The starting design is a nanobody aimed at a polymer-forming cytoskeletal protein from Alphaproteobacteria, and it has no well-defined modelled position on that target. Every structure and every effect on binding here is computed rather than measured.

Target: MKAVHGNLDGPLALDEDIALYGRVSGGATVRSGKRFILHGTIAGDLRVEKDARAVVRGTVAGRIYNDGGRVELFGMADAIASSSRDGVTIIDPAAHVLGGGKPRSAAPRRSGTRHLPL

Starting nanobody: EVQLVESGGGLVQPGGSLRLSCAASGSISDVISEAWYRQAPGKGRELVAGILLGVYTTYADSVKGRFTISRDNAKNTLYLQMNSLRPEDTAVYYCAFVTIDSLTGKYTTYWGQGTLVTVSS

Predicted complex (target, then binder):
Amino acid sequence: MKAVHGNLDGPLALDEDIALYGRVSGGATVRSGKRFILHGTIAGDLRVEKDARAVVRGTVAGRIYNDGGRVELFGMADAIASSSRDGVTIIDPAAHVLGGGKPRSAAPRRSGTRHLPL
Amino acid sequence: EVQLVESGGGLVQPGGSLRLSCAASGSISDVISEAWYRQAPGKGRELVAGILLGVYTTYADSVKGRFTISRDNAKNTLYLQMNSLRPEDTAVYYCAFVTIDSLTGKYTTYWGQGTLVTVSS
């Protein structure tokens, strides 16, 4: 996994596995099949494509969109949303999300199966 | 213990302006976010505006360009300037501060009691 430091202007398309310790302005997208660990800051939105994985230990000053990947939030974000029922979103109890609590289990009317949209 | 006190609410005509204040009593350390939320009758509480890490501002789409969040560090007071008010802005407005415990990494949220804003002819 490549470690990236310093300040970058986005929007950044992450086409390789990255651990970011610096700052990205304008947001970022984790492309399908890639892994991303945020220790630093994204000033903007973070999008996680199908089969991508993001671990957010730092800050997303924006919205996290999970479009069918795996998102684990330990740090902070403005909000988290999911556009796919196939994605996995885990909000650690110690994480902070300004725009709301955990996703509602009652969005679609289904029995027996739960999905964690944000 | 931290107590947050909102003020500045009231009755205003459409197109009018209000400035909300949120004063914190007591010592506050390790604040990581400060925000205004609102709750209209029969609806859930929603984020209006926030400041993350003291520098990153965010606004609900419905208030962008009309509302401005700011902070006076000397007075330990959070503000919400509300311009071009509309009837749909009618709600109880709450301030919230979030602190982090540096030893455990756990967040604590402090809520104010709320101030009513009514936008009506």
């Amino acid at each position: 996994m490549k470690a990236v430091h310093g300040n970058l202007d986005g929007p950044l398309a992450l086409d390789e596995d990255i651990a970011l310790y610096g700052r990205v302005s304008g947001g970022a997208t984790v492309r399908s099949g890639k892994r991303f660990i945020l220790h630093g800051t994204i000033a903007g939105d973070l999008r996680v494509e199908k089969d991508a994985r993001a671990v957010v230990r730092g800050t997303v000053a924006g919205r996290i969109y999970n479009d069918g990947g795996r998102v684990e939030l330990f740090g902070m974000a403005d909000a988290i949303a999911s556009s796919s029922r196939d994605g996995v979103t885990i909000i650690d109890p110690a994480a902070h999300v300004l725009g709301g609590g955990k996703p509602r289990s009652a969005a679609p009317r289904r029995s027996g199966t739960r999905h964690l949209p944000l | 213990e931290v107590q947050l006190v909102e003020s500045g609410g009231g009755l205003v005509q459409p197109g009018g302006s209000l400035r909300l204040s949120c004063a914190a009593s007591g010592s506050i350390s390790d604040v990581i976010s400060e925000a205004w939320y609102r709750q209209a009758p029969g609806k859930g509480r929603e984020l209006v505006a926030g400041i993350l890490l003291g520098v990153y501002t965010t606004y609900a789409d419905s208030v962008k360009g009309r509302f401005t969040i700011s902070r006076d560090n000397a007075k330990n007071t959070l503000y919400l300037q509300m311009n071009s008010l509309r009837p749909e802005d009618t709600a109880v407005y709450y301030c919230a501060f979030v602190t982090i415990d540096s030893l455990t990494g756990k967040y604590t949220t402090y809520w104010g009691q709320g101030t009513l804003v009514t936008v009506s002819s």

Residues are numbered sequentially along each chain, without an antibody numbering scheme. Swaps are always in the binder, and each mutant is built on the running best, initially the starting design.

## Mutant 1

Leu53 to Phe in CDR2 is paired with Tyr107 to Thr in CDR3. Neither original residue has reliable contacts. Set against the running best, the mutant is predicted to bind less well. It too is poorly placed, so contacts offer no explanation.

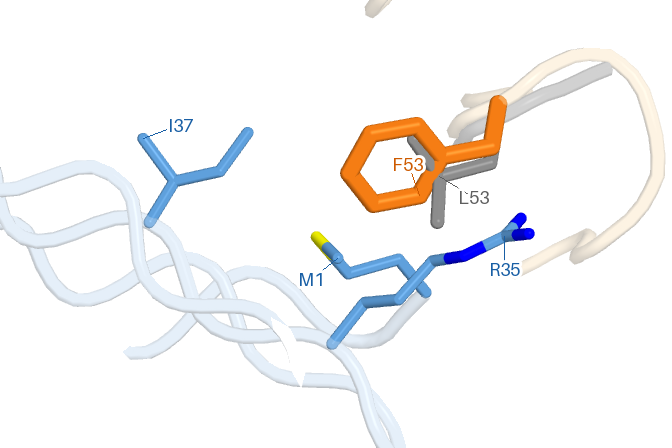
Leu53 to Phe with target Met1, Arg35 and Ile37, showing the old side chain in gray, the new in orange and target residues in blue. These views use one predicted model apiece and draw its polar contacts as dashes; the discussion ignores those that don't recur across predictions.

## Mutant 2

Tyr56 to Ser and Tyr59 to His replace two CDR2 tyrosines with no established partners. Computed binding is weaker than that of the running best. Both side chains shrink, but no dependable pose shows whether that matters.

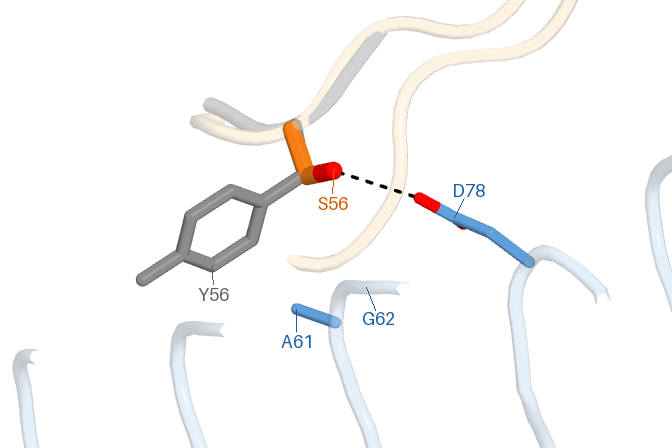
Tyr56 to Ser with target Ala61, Gly62 and Asp78.

## Mutant 3

Ile32 to Val shortens a CDR1 side chain, while Leu53 to Tyr adds a ring, both at positions without known contacts. According to the prediction, the binder becomes worse at holding the target. Its placement remains uncertain, as does the cause.

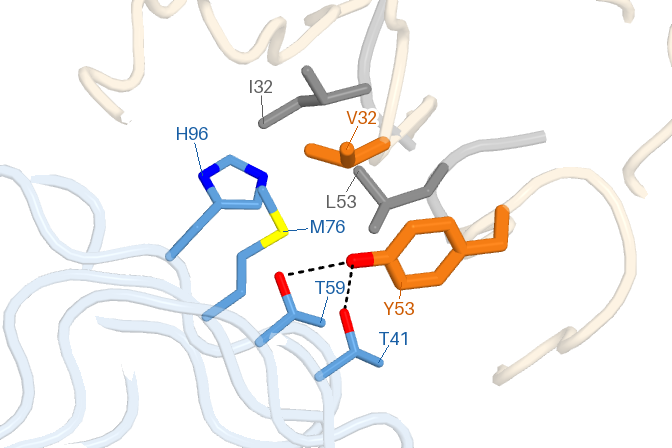
Leu53 to Tyr and Ile32 to Val with target Thr41, Thr59, Met76 and His96.

## Mutant 4

Leu52 to Ile and Leu53 to Ala change neighboring CDR2 residues, neither with a defined partner. With these swaps, binding is expected to improve, and the mutant becomes the running best.

A clear pose emerges. Ile52 rests against target Ala61, Asp78 and Leu98, while Ala53 grazes Ala61. The branched isoleucine may fit this largely nonpolar patch, or alanine may relieve crowding.

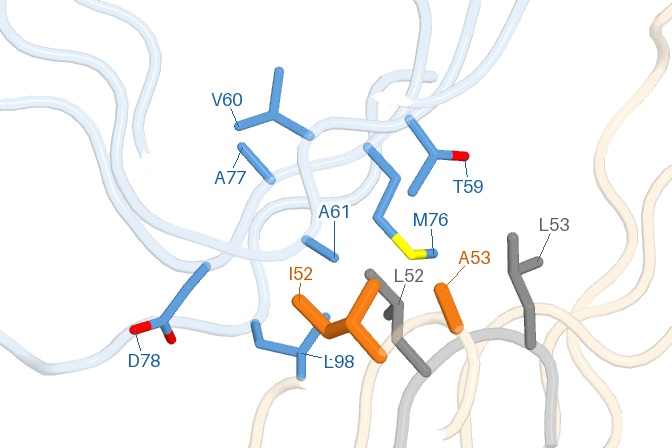
Leu52 to Ile and Leu53 to Ala with target Ala61, Met76, Asp78 and Leu98.

## Mutant 5

Tyr56 to Leu comes with Thr58 to His. Both old residues hydrogen-bond to target Asp78 and lie against it, and the tyrosine also covers Ala61 and Gly62. Predicted binding worsens, and the pose becomes unreliable. Hydroxyls suit aspartate's carboxylate, so removing both is a plausible cause.

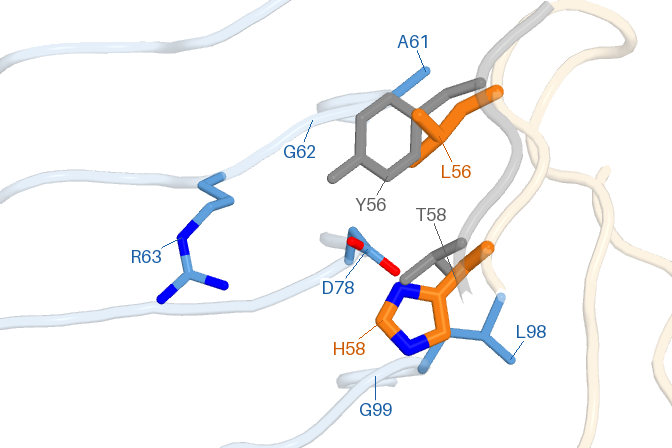
Tyr56 to Leu and Thr58 to His with target Ala61, Gly62 and Asp78.

## Mutant 6

Gly54 to Asp in CDR2 and Leu103 to Val in CDR3 alter residues with no consistent target contact. The swaps greatly improve computed binding, and both are carried forward.

The pose shifts, yet neither new residue settles against the target. Contacts at these positions do not explain the gain, though a change in loop shape might.

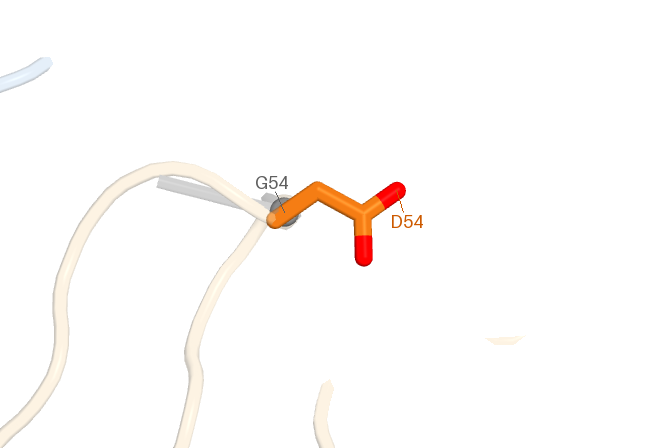
Gly54 to Asp, with no target residue near enough to draw.

## Mutant 7

Ser33 to Gly removes a CDR1 side chain touching target Met76, and Thr58 to Ile replaces a hydrogen-bond partner of Asp78. Compared with the running best, predicted binding is far inferior, with no trustworthy pose. Glycine may loosen the loop, and isoleucine cannot replace threonine's hydroxyl.

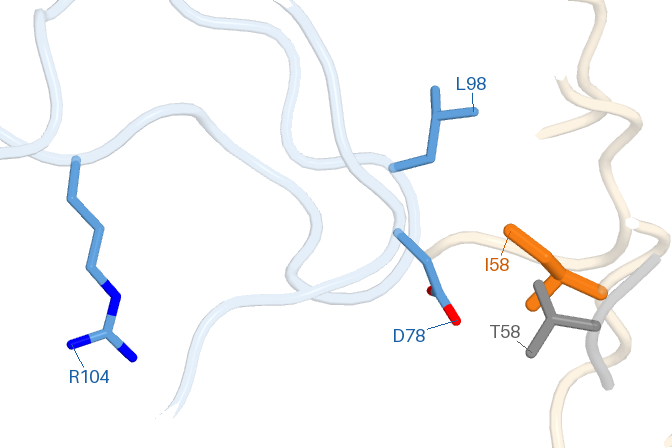
Thr58 to Ile with target Asp78, Leu98 and Arg104.

## Mutant 8

Ile32 to Val trims a residue lying against target Thr59 and Met76, while Thr58 to Ser removes a methyl group beside Asp78. Modelled binding is much weaker than that of the running best.

Val32 only brushes Met76. Ser58 keeps the hydrogen bond to Asp78 but loses the packing. Close fit probably matters alongside hydrogen bonding, although either swap could be responsible.

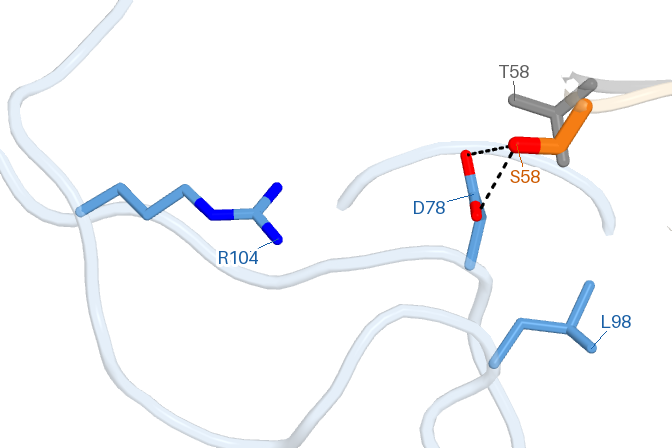
Thr58 to Ser with target Asp78, Leu98 and Arg104.

## Mutant 9

Asp30 to Glu lengthens a CDR1 residue with no regular contact. Ile52 to Phe enlarges one now nestled among target Ala61, Met76, Asp78 and Leu98. The prediction makes this binder far worse at holding the target, and its placement is unresolved. The ring may be too bulky for that space.

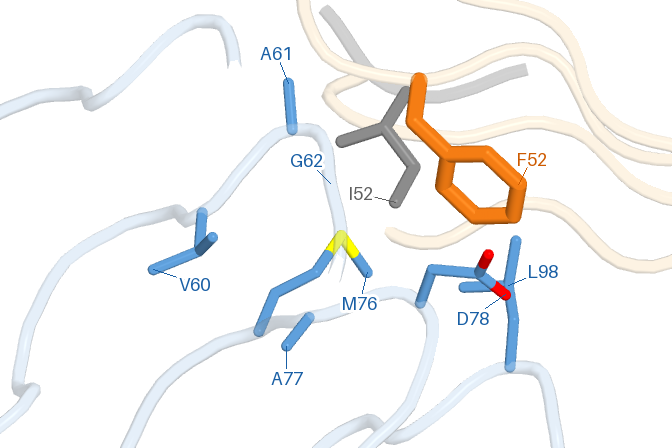
Ile52 to Phe with target Ala61, Met76, Asp78 and Leu98.

## Mutant 10

The swaps are Ile52 to Val, Tyr56 to Phe and Val98 to Leu. Ile52 and Tyr56 both meet target Ala61 and Asp78, while Val98 in CDR3 sits against Met76 and His96. If all three are introduced, binding is expected to weaken sharply. No firm pose remains. Phenylalanine cannot hydrogen-bond to Asp78, but the two size changes could also disturb the fit.

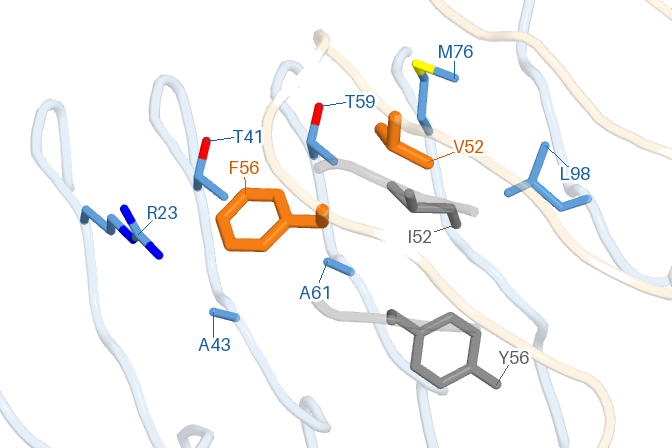
Ile52 to Val and Tyr56 to Phe with target Thr59, Ala61, Met76 and Leu98.

## Mutant 11

Tyr56 to Arg changes a partner of target Asp78. Tyr107 to Trp changes a residue that hydrogen-bonds to Thr59 and the Gly58 backbone while lying across Gly75, Met76 and His96. Computed binding worsens greatly, leaving the pose in doubt. Arginine could in principle pair with aspartate, but neither replacement is likely to reproduce tyrosine's geometry.

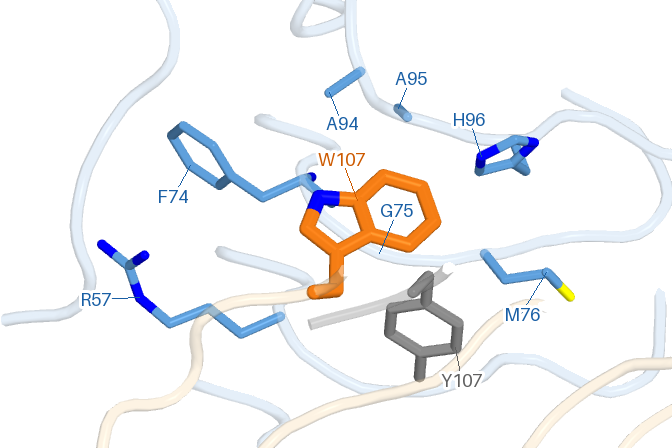
Tyr107 to Trp with target Gly75, Met76 and His96.

## Mutant 12

Ile32 to Thr puts a polar group at the contact with target Thr59 and Met76, and Thr58 to Ile takes one from beside Asp78. Together they severely weaken predicted binding, and the binder has no settled position. Each swap plausibly mismatches the chemistry it faces.

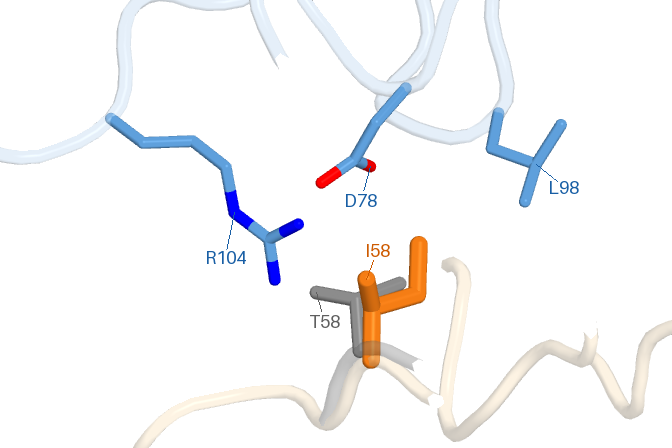
Thr58 to Ile with target Asp78, Leu98 and Arg104.

## Mutant 13

Thr57 to Ile in CDR2 and Ile100 to Leu in CDR3 replace residues without lasting target contacts. Against the running best, predicted binding is superior, so both swaps stay.

Ile57 still has no regular partner, and Leu100 lightly touches target Thr59. That touch may help, but it is thin evidence for a cause.

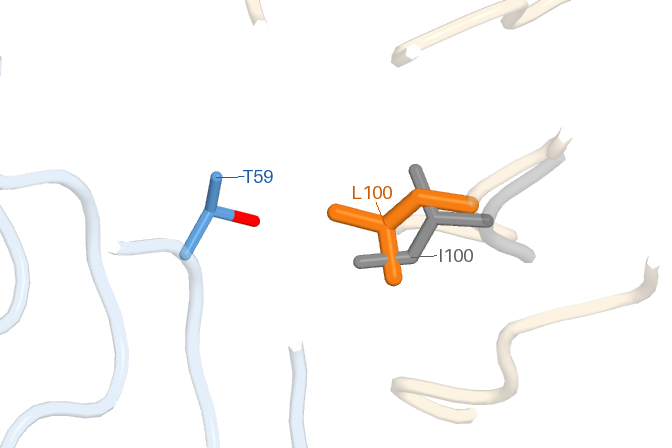
Ile100 to Leu with target Thr59.

## Mutant 14

Ile52 to Val shortens the residue between target Ala61, Met76, Asp78 and Leu98. Thr108 to Val changes a CDR3 residue that skims His96. Computed binding is far weaker than that of the running best, and the pose is no longer clear. Valine may underfill the space at 52, although the other swap could contribute.

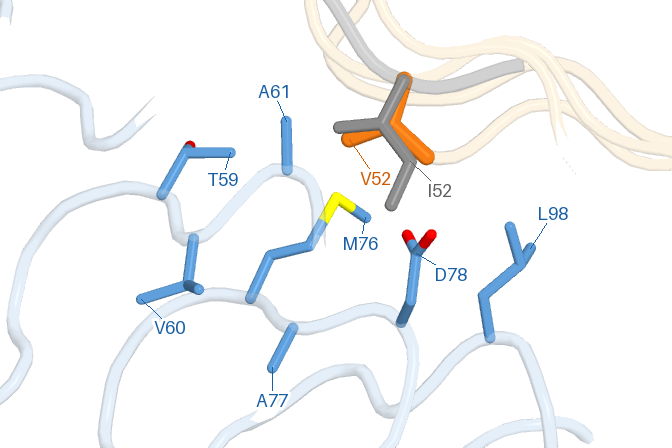
Ile52 to Val with target Ala61, Met76, Asp78 and Leu98.

## Mutant 15

Ile32 to Thr, Ser33 to Asn and Leu100 to Met arrive together. Ile32 now only grazes target Thr59 and Met76, Ser33 rests on Met76, and Leu100 brushes Thr59. According to the prediction, the binder holds the target much less well. It cannot be placed reliably, perhaps because added polarity and bulk suit the Met76 surface poorly.

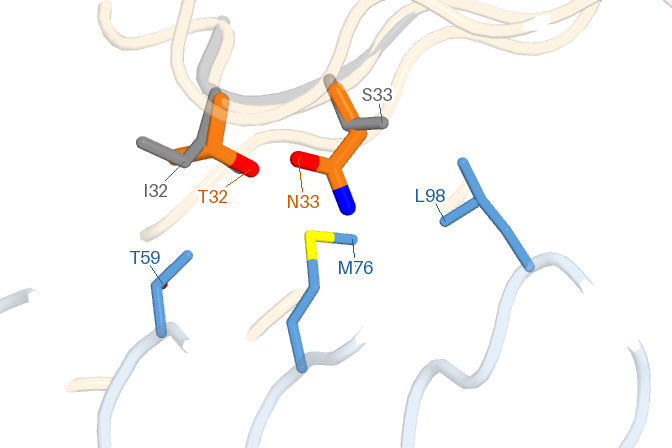
Ser33 to Asn and Ile32 to Thr with target Thr59, Met76 and Leu98.

## Mutant 16

The swaps are Ser33 to Ala, Glu34 to Lys and Thr109 to Ser. Ser33 touches target Met76, Glu34 has no steady partner, and Thr109 in CDR3 hydrogen-bonds to His96. With these introduced, binding is expected to improve, and all three are kept.

Ala33 stays against Met76, Ser109 preserves the hydrogen bond, and Lys34 makes no consistent contact. Binder Ile32 regains its packing on Thr59 and Met76. Small, nonpolar alanine may let CDR1 sit closer, but no swap can be credited alone.

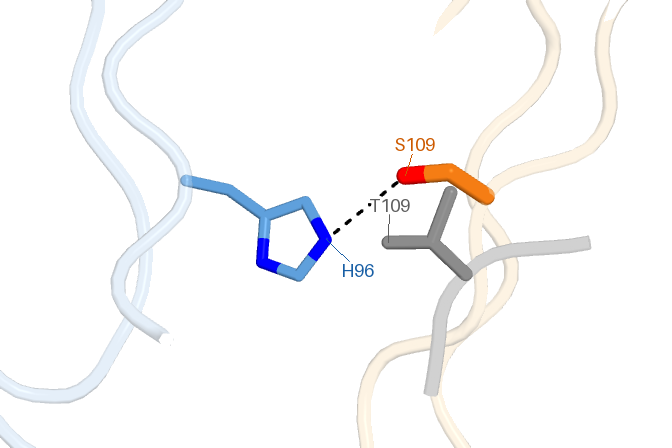
Thr109 to Ser with target His96.

## What this target wants

Mutant 16 is the overall best, with a confidently modelled interface and far better predicted binding than the start. It carries Ala33, Lys34, Ile52, Ala53, Asp54, Ile57, Leu100, Val103 and Ser109.

Final nanobody: EVQLVESGGGLVQPGGSLRLSCAASGSISDVIAKAWYRQAPGKGRELVAGIIADVYITYADSVKGRFTISRDNAKNTLYLQMNSLRPEDTAVYYCAFVTLDSVTGKYTSYWGQGTLVTVSS

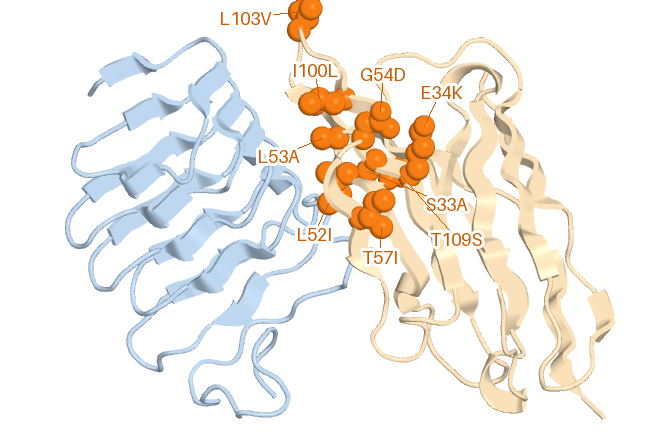
The final complex, with the target pale blue, the binder pale orange and side chains differing from the start as orange spheres.

The predictions favor closely fitted nonpolar side chains: binder Ile32, Ala33 and Val98 around target Met76, and Ile52 against Ala61, Asp78 and Leu98. In the binder's framework, Leu47 covers target Leu98 and Gly99, while Tyr37 hydrogen-bonds to the Leu98 backbone.

They also favor well-placed hydroxyls: binder Tyr56 and Thr58 at target Asp78, Ser109 at His96, and Tyr107 reaching Thr59 and the Gly58 backbone with its ring across Gly75, Met76 and His96.

The predictions argue against shrinking binder Ile32 or making it polar, resizing Ile52, putting Gly or Asn at 33, and replacing Tyr56, Thr58 or Tyr107, even conservatively. Because swaps always came in groups, these preferences are inferences. Once a pose exists, the predicted gains come from changes at the margins that preserve this core.